The target is bacterial holo-[acyl-carrier-protein] synthase: MEIGVDIVEIDRIKKAVNNENFIRKIFTKEEINSIKQKKGESLYRHVAGRFAAKEAVSKVLGTGIGFFRWKDIEILPDKFGKPVVRLYGKALELAESRGFTRLLVSISHCRDYAVAFSMAEGGVKDESGKSFDDEADRQEGH

The starting nanobody, numbered sequentially along its chain: QVQLVESGGGLVQVGGSLRLSCVVSGSISDYDSIGWYRQAPGKRREMVADIVIPDFYRYAGSVKGRFTISRDNAKKTSYLQMNNVKPEDTGVYYCRLNDDEIYWGQGTQVTVSS

Predicted complex (target, then binder):
Amino acid sequence: MEIGVDIVEIDRIKKAVNNENFIRKIFTKEEINSIKQKKGESLYRHVAGRFAAKEAVSKVLGTGIGFFRWKDIEILPDKFGKPVVRLYGKALELAESRGFTRLLVSISHCRDYAVAFSMAEGGVKDESGKSFDDEADRQEGH
Amino acid sequence: QVQLVESGGGLVQVGGSLRLSCVVSGSISDYDSIGWYRQAPGKRREMVADIVIPDFYRYAGSVKGRFTISRDNAKKTSYLQMNNVKPEDTGVYYCRLNDDEIYWGQGTQVTVSS
């Protein structure tokens, strides 16, 4: 089992989010579509949360973001709005080489910060030995 | 073809300073991410400092306040100023450029001794 956490100041995102090169570098096409209609503080919080989530996932993978592109980690909401991780490219290869079967992420924010937590399942942690199972409804309690 | 060449590594005493340089042989944009990563013996390569775009910098928590990344686009060069170095800063330091492709330099060794 591997865990990762990251925290991001939302104010740092405000300046960057208006730069198309930043957005295109960090986010996949589908992620960009998911934030296309957001404005102001809602946009800043959403982008900060996703940035923190990609950082947290990269720490779970053990390398940080260095060996793969930001876009190799995709975070999109499911039908209930819960963030779901999908990996591509080098990030996927690394997760597979480590035997990870599932990557989870949870995102929370306040006025000034966004925080993301990530956890990998699989490999030697594939049995249900954790004291809780899916982390599914705990995001709001962060 | 883009090539990255690091220099400035070597032996430095605890508490001392060292400046690493990374020269890019191709075109470089202000918006291409450039950063420094390091690998200690027996450990994975980790981010040290990164300029994601102008005015958006990342530092590893272990180096905040001690290391400073900068770039000079006219010289196509990135710098890592390492101050107040510690034994745990020992490792091979790699320059990385990310412009939709990822490029690495060959690395430069930094060894911190007491």

Nothing here was measured; all structures and effects on binding are a model's predictions.

What does Ser33Lys/Phe56Tyr do?

This mutant is predicted to bind far worse. In the starting nanobody, Ser33 in CDR1 grazes target Lys25, and Phe56 in CDR2 rests against target Arg12, Ile13 and Phe51. The mutant cannot be placed reliably, so repulsion between lysines and a hydroxyl in greasy surroundings are only possible causes.

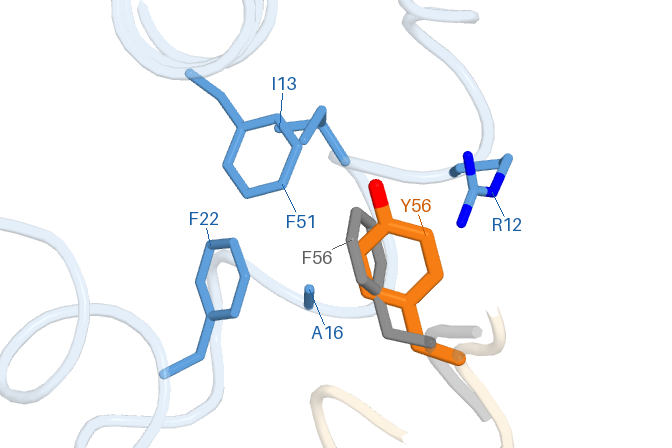
Phe56Tyr, overlaid on the parent's pose, has its old side chain gray and its new one orange, with target Arg12, Ile13, Ala16, Phe22 and Phe51 blue. Here and below, any dashes link polar atoms that lie close in one sampled model; the description keeps to bonds found in a majority of the models.

How does Asp55Asn/Tyr57Arg in CDR2 fare?

It is inferior by the score, with no dependable pose. Binder Asp55 has no steady contact, while Tyr57 hydrogen-bonds through its backbone to target Arg12. Both mutations make the loop more positive, which may suit that arginine poorly.

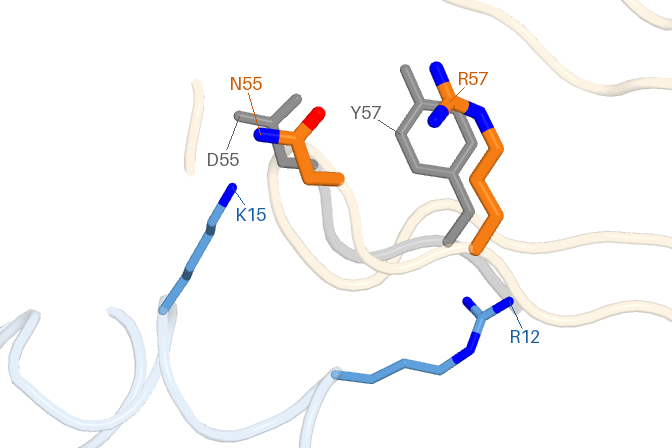
Asp55Asn/Tyr57Arg is shown with target Arg12 and Lys15.

What about Ser29Asp in CDR1?

It is expected to help, and this mutant becomes the parent sequence. Serine has no steady partner, whereas aspartate hydrogen-bonds to target Asn21 and forms a salt bridge with Lys25. The pose shifts, and binder Asp32 also pairs with that lysine, suggesting that negative charge suits this spot.

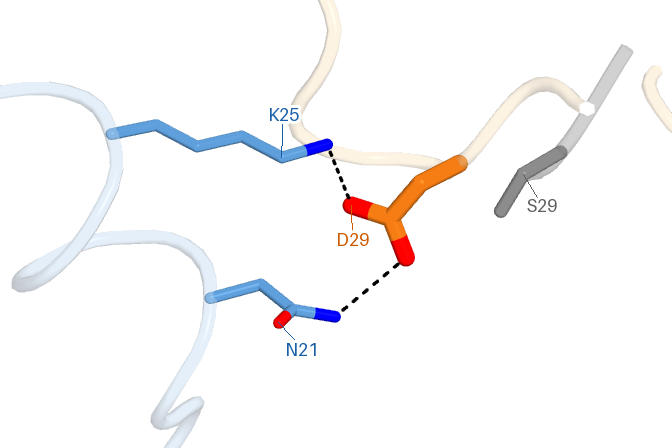
Ser29Asp is shown with target Asn21 and Lys25.

What happens with Ser33Pro in CDR1?

Predicted binding is worse, so the mutation is dropped. The serine only brushes target Trp70, and the mutant has no reliable pose. Proline restricts the backbone, but the contacts do not explain the loss.

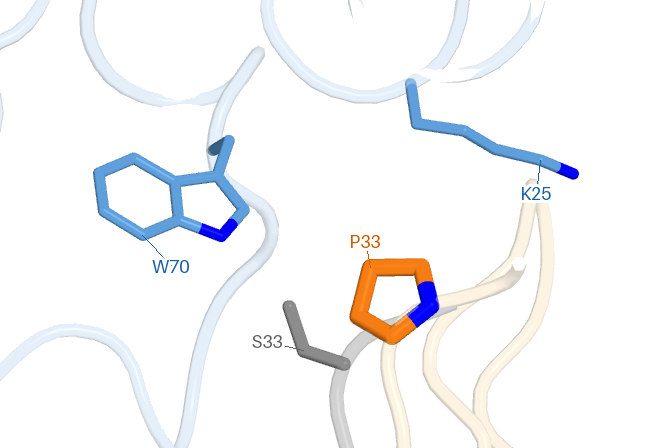
Ser33Pro appears with target Lys25 and Trp70.

How does Ile102Val in CDR3 compare?

It is about level by the score and is not kept. Isoleucine lies against target Phe67 and Phe68, valine against Phe68 and Arg69. The smaller hydrophobic side chain seems to serve equally well.

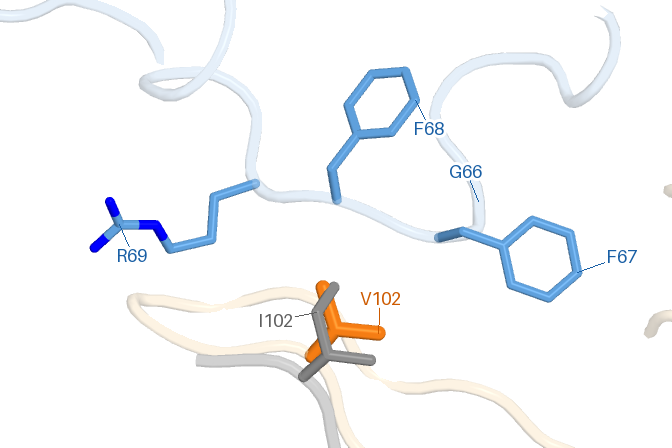
Ile102Val appears with target Gly66, Phe67, Phe68 and Arg69.

What comes of Tyr31Phe/Ile53Leu, in CDR1 and CDR2?

The pair is expected to hurt badly. In the parent sequence, Tyr31 touches target Ala16, Asn19 and Phe22, and binder Ile53 also meets that phenylalanine. With no trustworthy pose for the mutant, the lost hydroxyl and the altered branching cannot be told apart as causes.

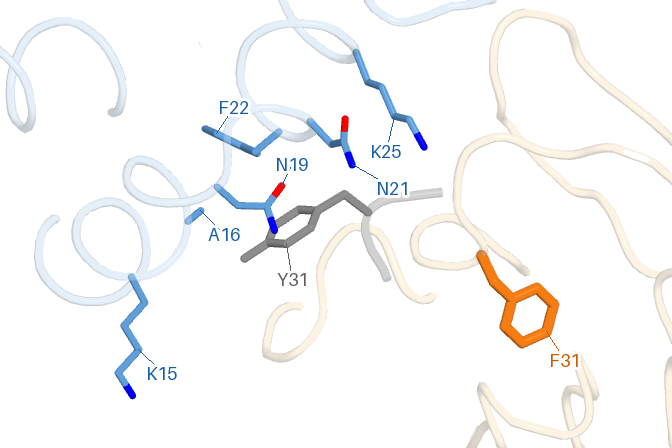
Tyr31Phe is overlaid on the parent's pose with target Lys15, Ala16, Asn19, Asn21, Phe22 and Lys25.

And Tyr31Asp/Ile102Val?

Predicted binding is about the same, and the parent sequence stays. In a shifted pose, binder Asp31 trades the ring's packing for hydrogen bonds to target Asn19, Asn21 and, through its own backbone, Lys25. Binder Val102 only skims the target loop around Phe68. Polar gains may offset lost packing.

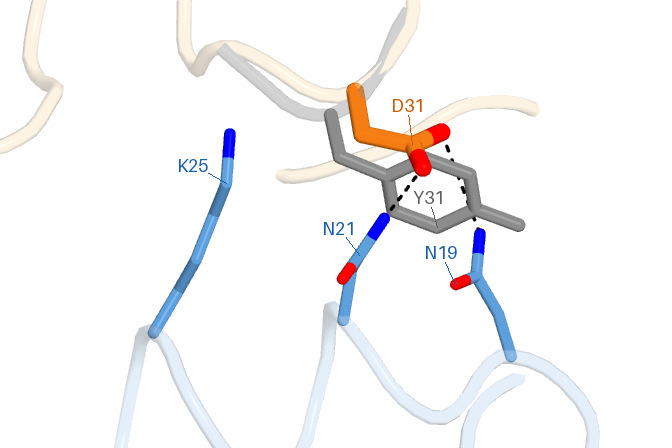
Tyr31Asp is shown with target Asn19, Asn21 and Lys25, the old binder overlaid on the new pose.

What is the effect of Ile102Ser?

This mutant is predicted to bind worse and is set aside. Serine loses isoleucine's contacts with target Phe67 and Phe68, the pose moves, and binder Asp32 loses its salt bridge to target Lys25. Since valine is tolerated, this aromatic patch probably needs a hydrophobic partner.

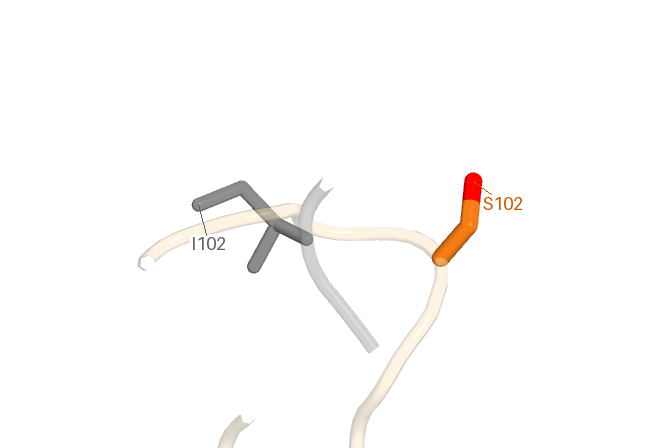
Ile102Ser is shown with the old binder overlaid on the new pose.

Where does Val52Leu in CDR2 lead?

Superior by the score, it becomes the parent sequence. Valine contacts target Phe51 and Trp70, leucine Glu55 and Trp70. Binder Ile53 now meets target Phe51, and binder Asp55 reaches target Arg12, so the longer side chain may seat the whole loop better.

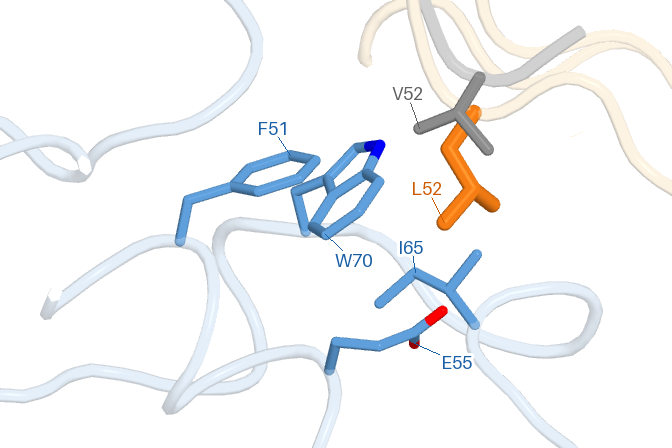
Val52Leu is drawn with target Phe51, Glu55, Ile65 and Trp70.

What does Ile53Ser/Asn98Glu do, across CDR2 and CDR3?

The pair is expected to help and is carried forward. Binder Ser53 keeps isoleucine's contact with target Phe22 but not Phe51. Binder Asn98 hydrogen-bonds to the backbone of target Phe68, whereas glutamate bonds to that of Trp70 and lies against Arg69. An acid plausibly suits that arginine, though neither mutation is tested alone.

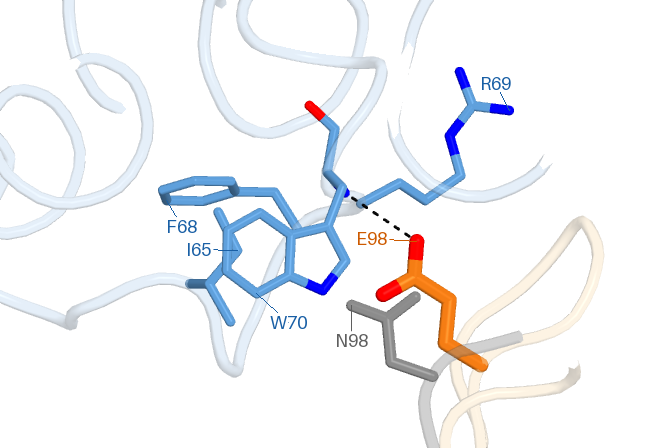
Asn98Glu is drawn with target Ile65, Phe68, Arg69 and Trp70.

How does Ser33Pro/Tyr57Ile turn out?

It is predicted to bind better and becomes the parent sequence. Binder Pro33 leans on target Lys25, where serine has no steady contact, and binder Asp29 regains a salt bridge to that lysine. Binder Ile57 keeps the backbone hydrogen bond to target Arg12, which needs no aromatic ring. Proline alone is unfavorable in an earlier parent, so either its effect depends on context or isoleucine outweighs it.

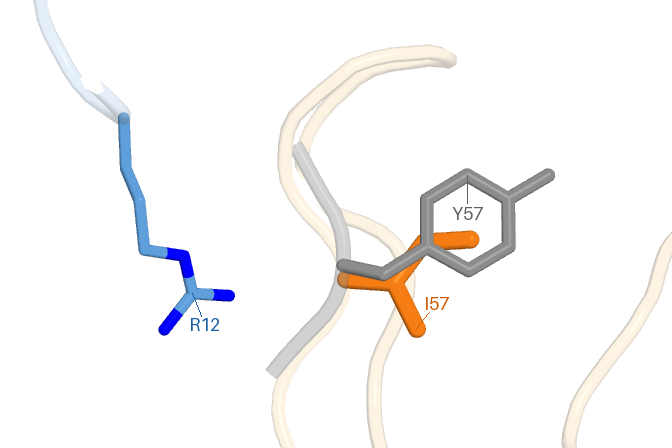
Tyr57Ile is shown with target Arg12.

What about Asp99Ser/Ile102Val in CDR3?

This mutant is superior by the score, and both mutations stay. Binder residue 99 grazes target Arg69 either way, while valine keeps target Phe68 and Arg69 but loses Phe67. The contacts do not explain the gain. Valine's earlier neutrality hints at a role for Asp99Ser, but the background has changed.

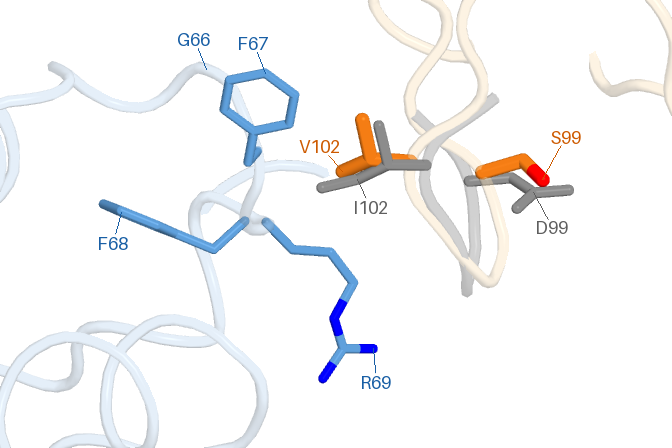
Asp99Ser/Ile102Val appears with target Gly66, Phe67, Phe68 and Arg69.

What follows from Ser99Asn?

Little change in binding is expected, and serine stays. Both small polar side chains merely brush target Arg69, which probably leaves little to choose between them.

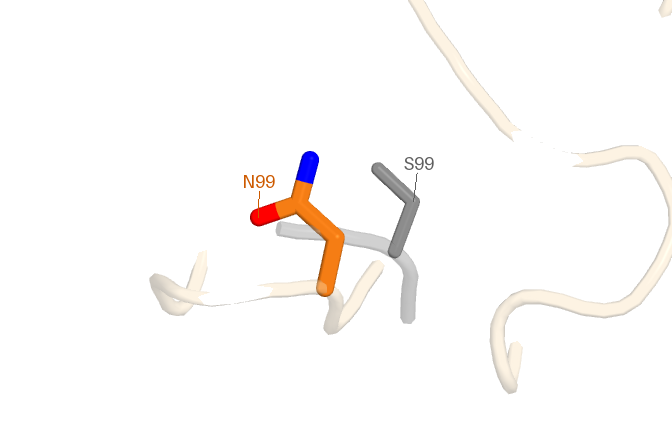
Ser99Asn is shown in close-up.

How does Phe56Leu fare?

The score puts it about even with the parent sequence, which is retained. Leucine loses target Ile13 but still meets Arg12, Ala16, Phe22 and Phe51. Hydrophobic bulk therefore seems to matter more here than aromaticity.

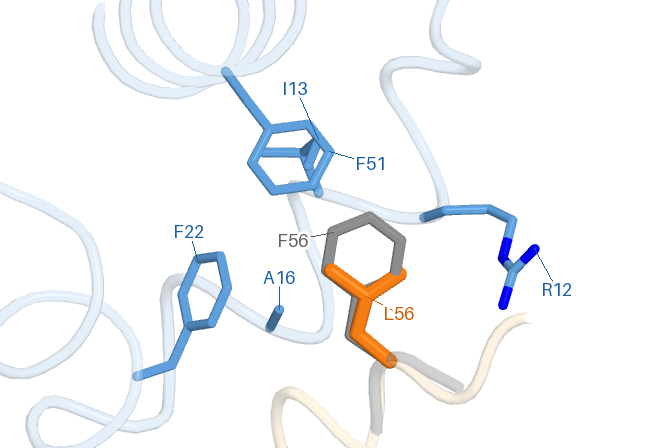
Phe56Leu is drawn with target Arg12, Ile13, Ala16, Phe22 and Phe51.

What happens with Leu52Val?

The reversal is expected to hurt, so leucine stays. Both side chains touch target Phe22 and Phe51, but valine exchanges Trp70 for Ile26. Binder Pro33 also loses target Lys25, and binder Phe56 loses target Ala16, again suggesting that leucine helps seat its neighbors.

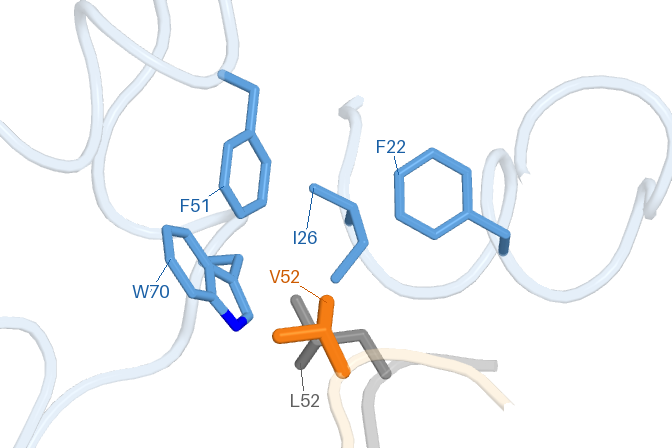
Leu52Val is drawn with target Phe22, Ile26, Phe51 and Trp70.

The best design overall carries Ser29Asp/Ser33Pro/Val52Leu/Ile53Ser/Tyr57Ile/Asn98Glu/Asp99Ser/Ile102Val. It has a confidently modelled interface and is predicted to bind far better than the start: QVQLVESGGGLVQVGGSLRLSCVVSGSIDDYDPIGWYRQAPGKRREMVADILSPDFIRYAGSVKGRFTISRDNAKKTSYLQMNNVKPEDTGVYYCRLESDEVYWGQGTQVTVSS

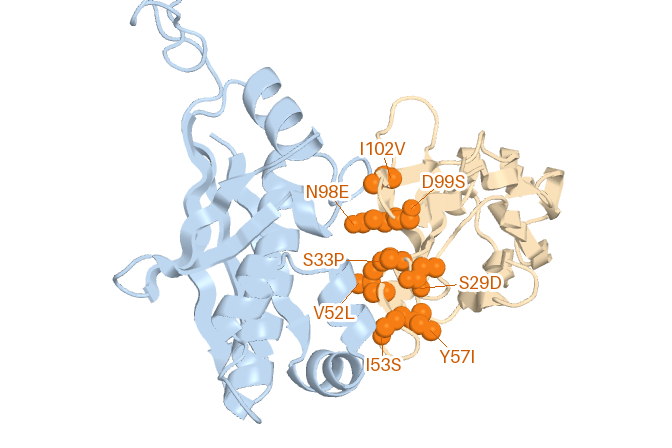
The final complex shows the target in pale blue and the binder in pale orange, with mutated side chains as orange spheres.

What does this target want from a binder?

The predictions favor hydrophobic CDR2 side chains against the target's helices: leucine over valine at binder position 52, facing target Phe22, Phe51 and Trp70, and phenylalanine or leucine at binder position 56. Around these they favor complementary charges, with binder Asp29 and Asp32 at target Lys25, and possibly binder Glu98 beside target Arg69.

The target loop from Gly66 to Arg69 suits isoleucine or valine at binder position 102. It is also held by binder Tyr37, Arg45, Arg96 and Trp104, which are never varied; nor is binder Arg58, the salt-bridge partner of target Glu55.

The predictions argue against serine at binder position 102 and against the pairs Ser33Lys/Phe56Tyr, Asp55Asn/Tyr57Arg and Tyr31Phe/Ile53Leu. The first two pairs suggest avoiding added positive charge near target Lys25 and Arg12. Proline at binder position 33 is favored only in the later background, alongside Ile57.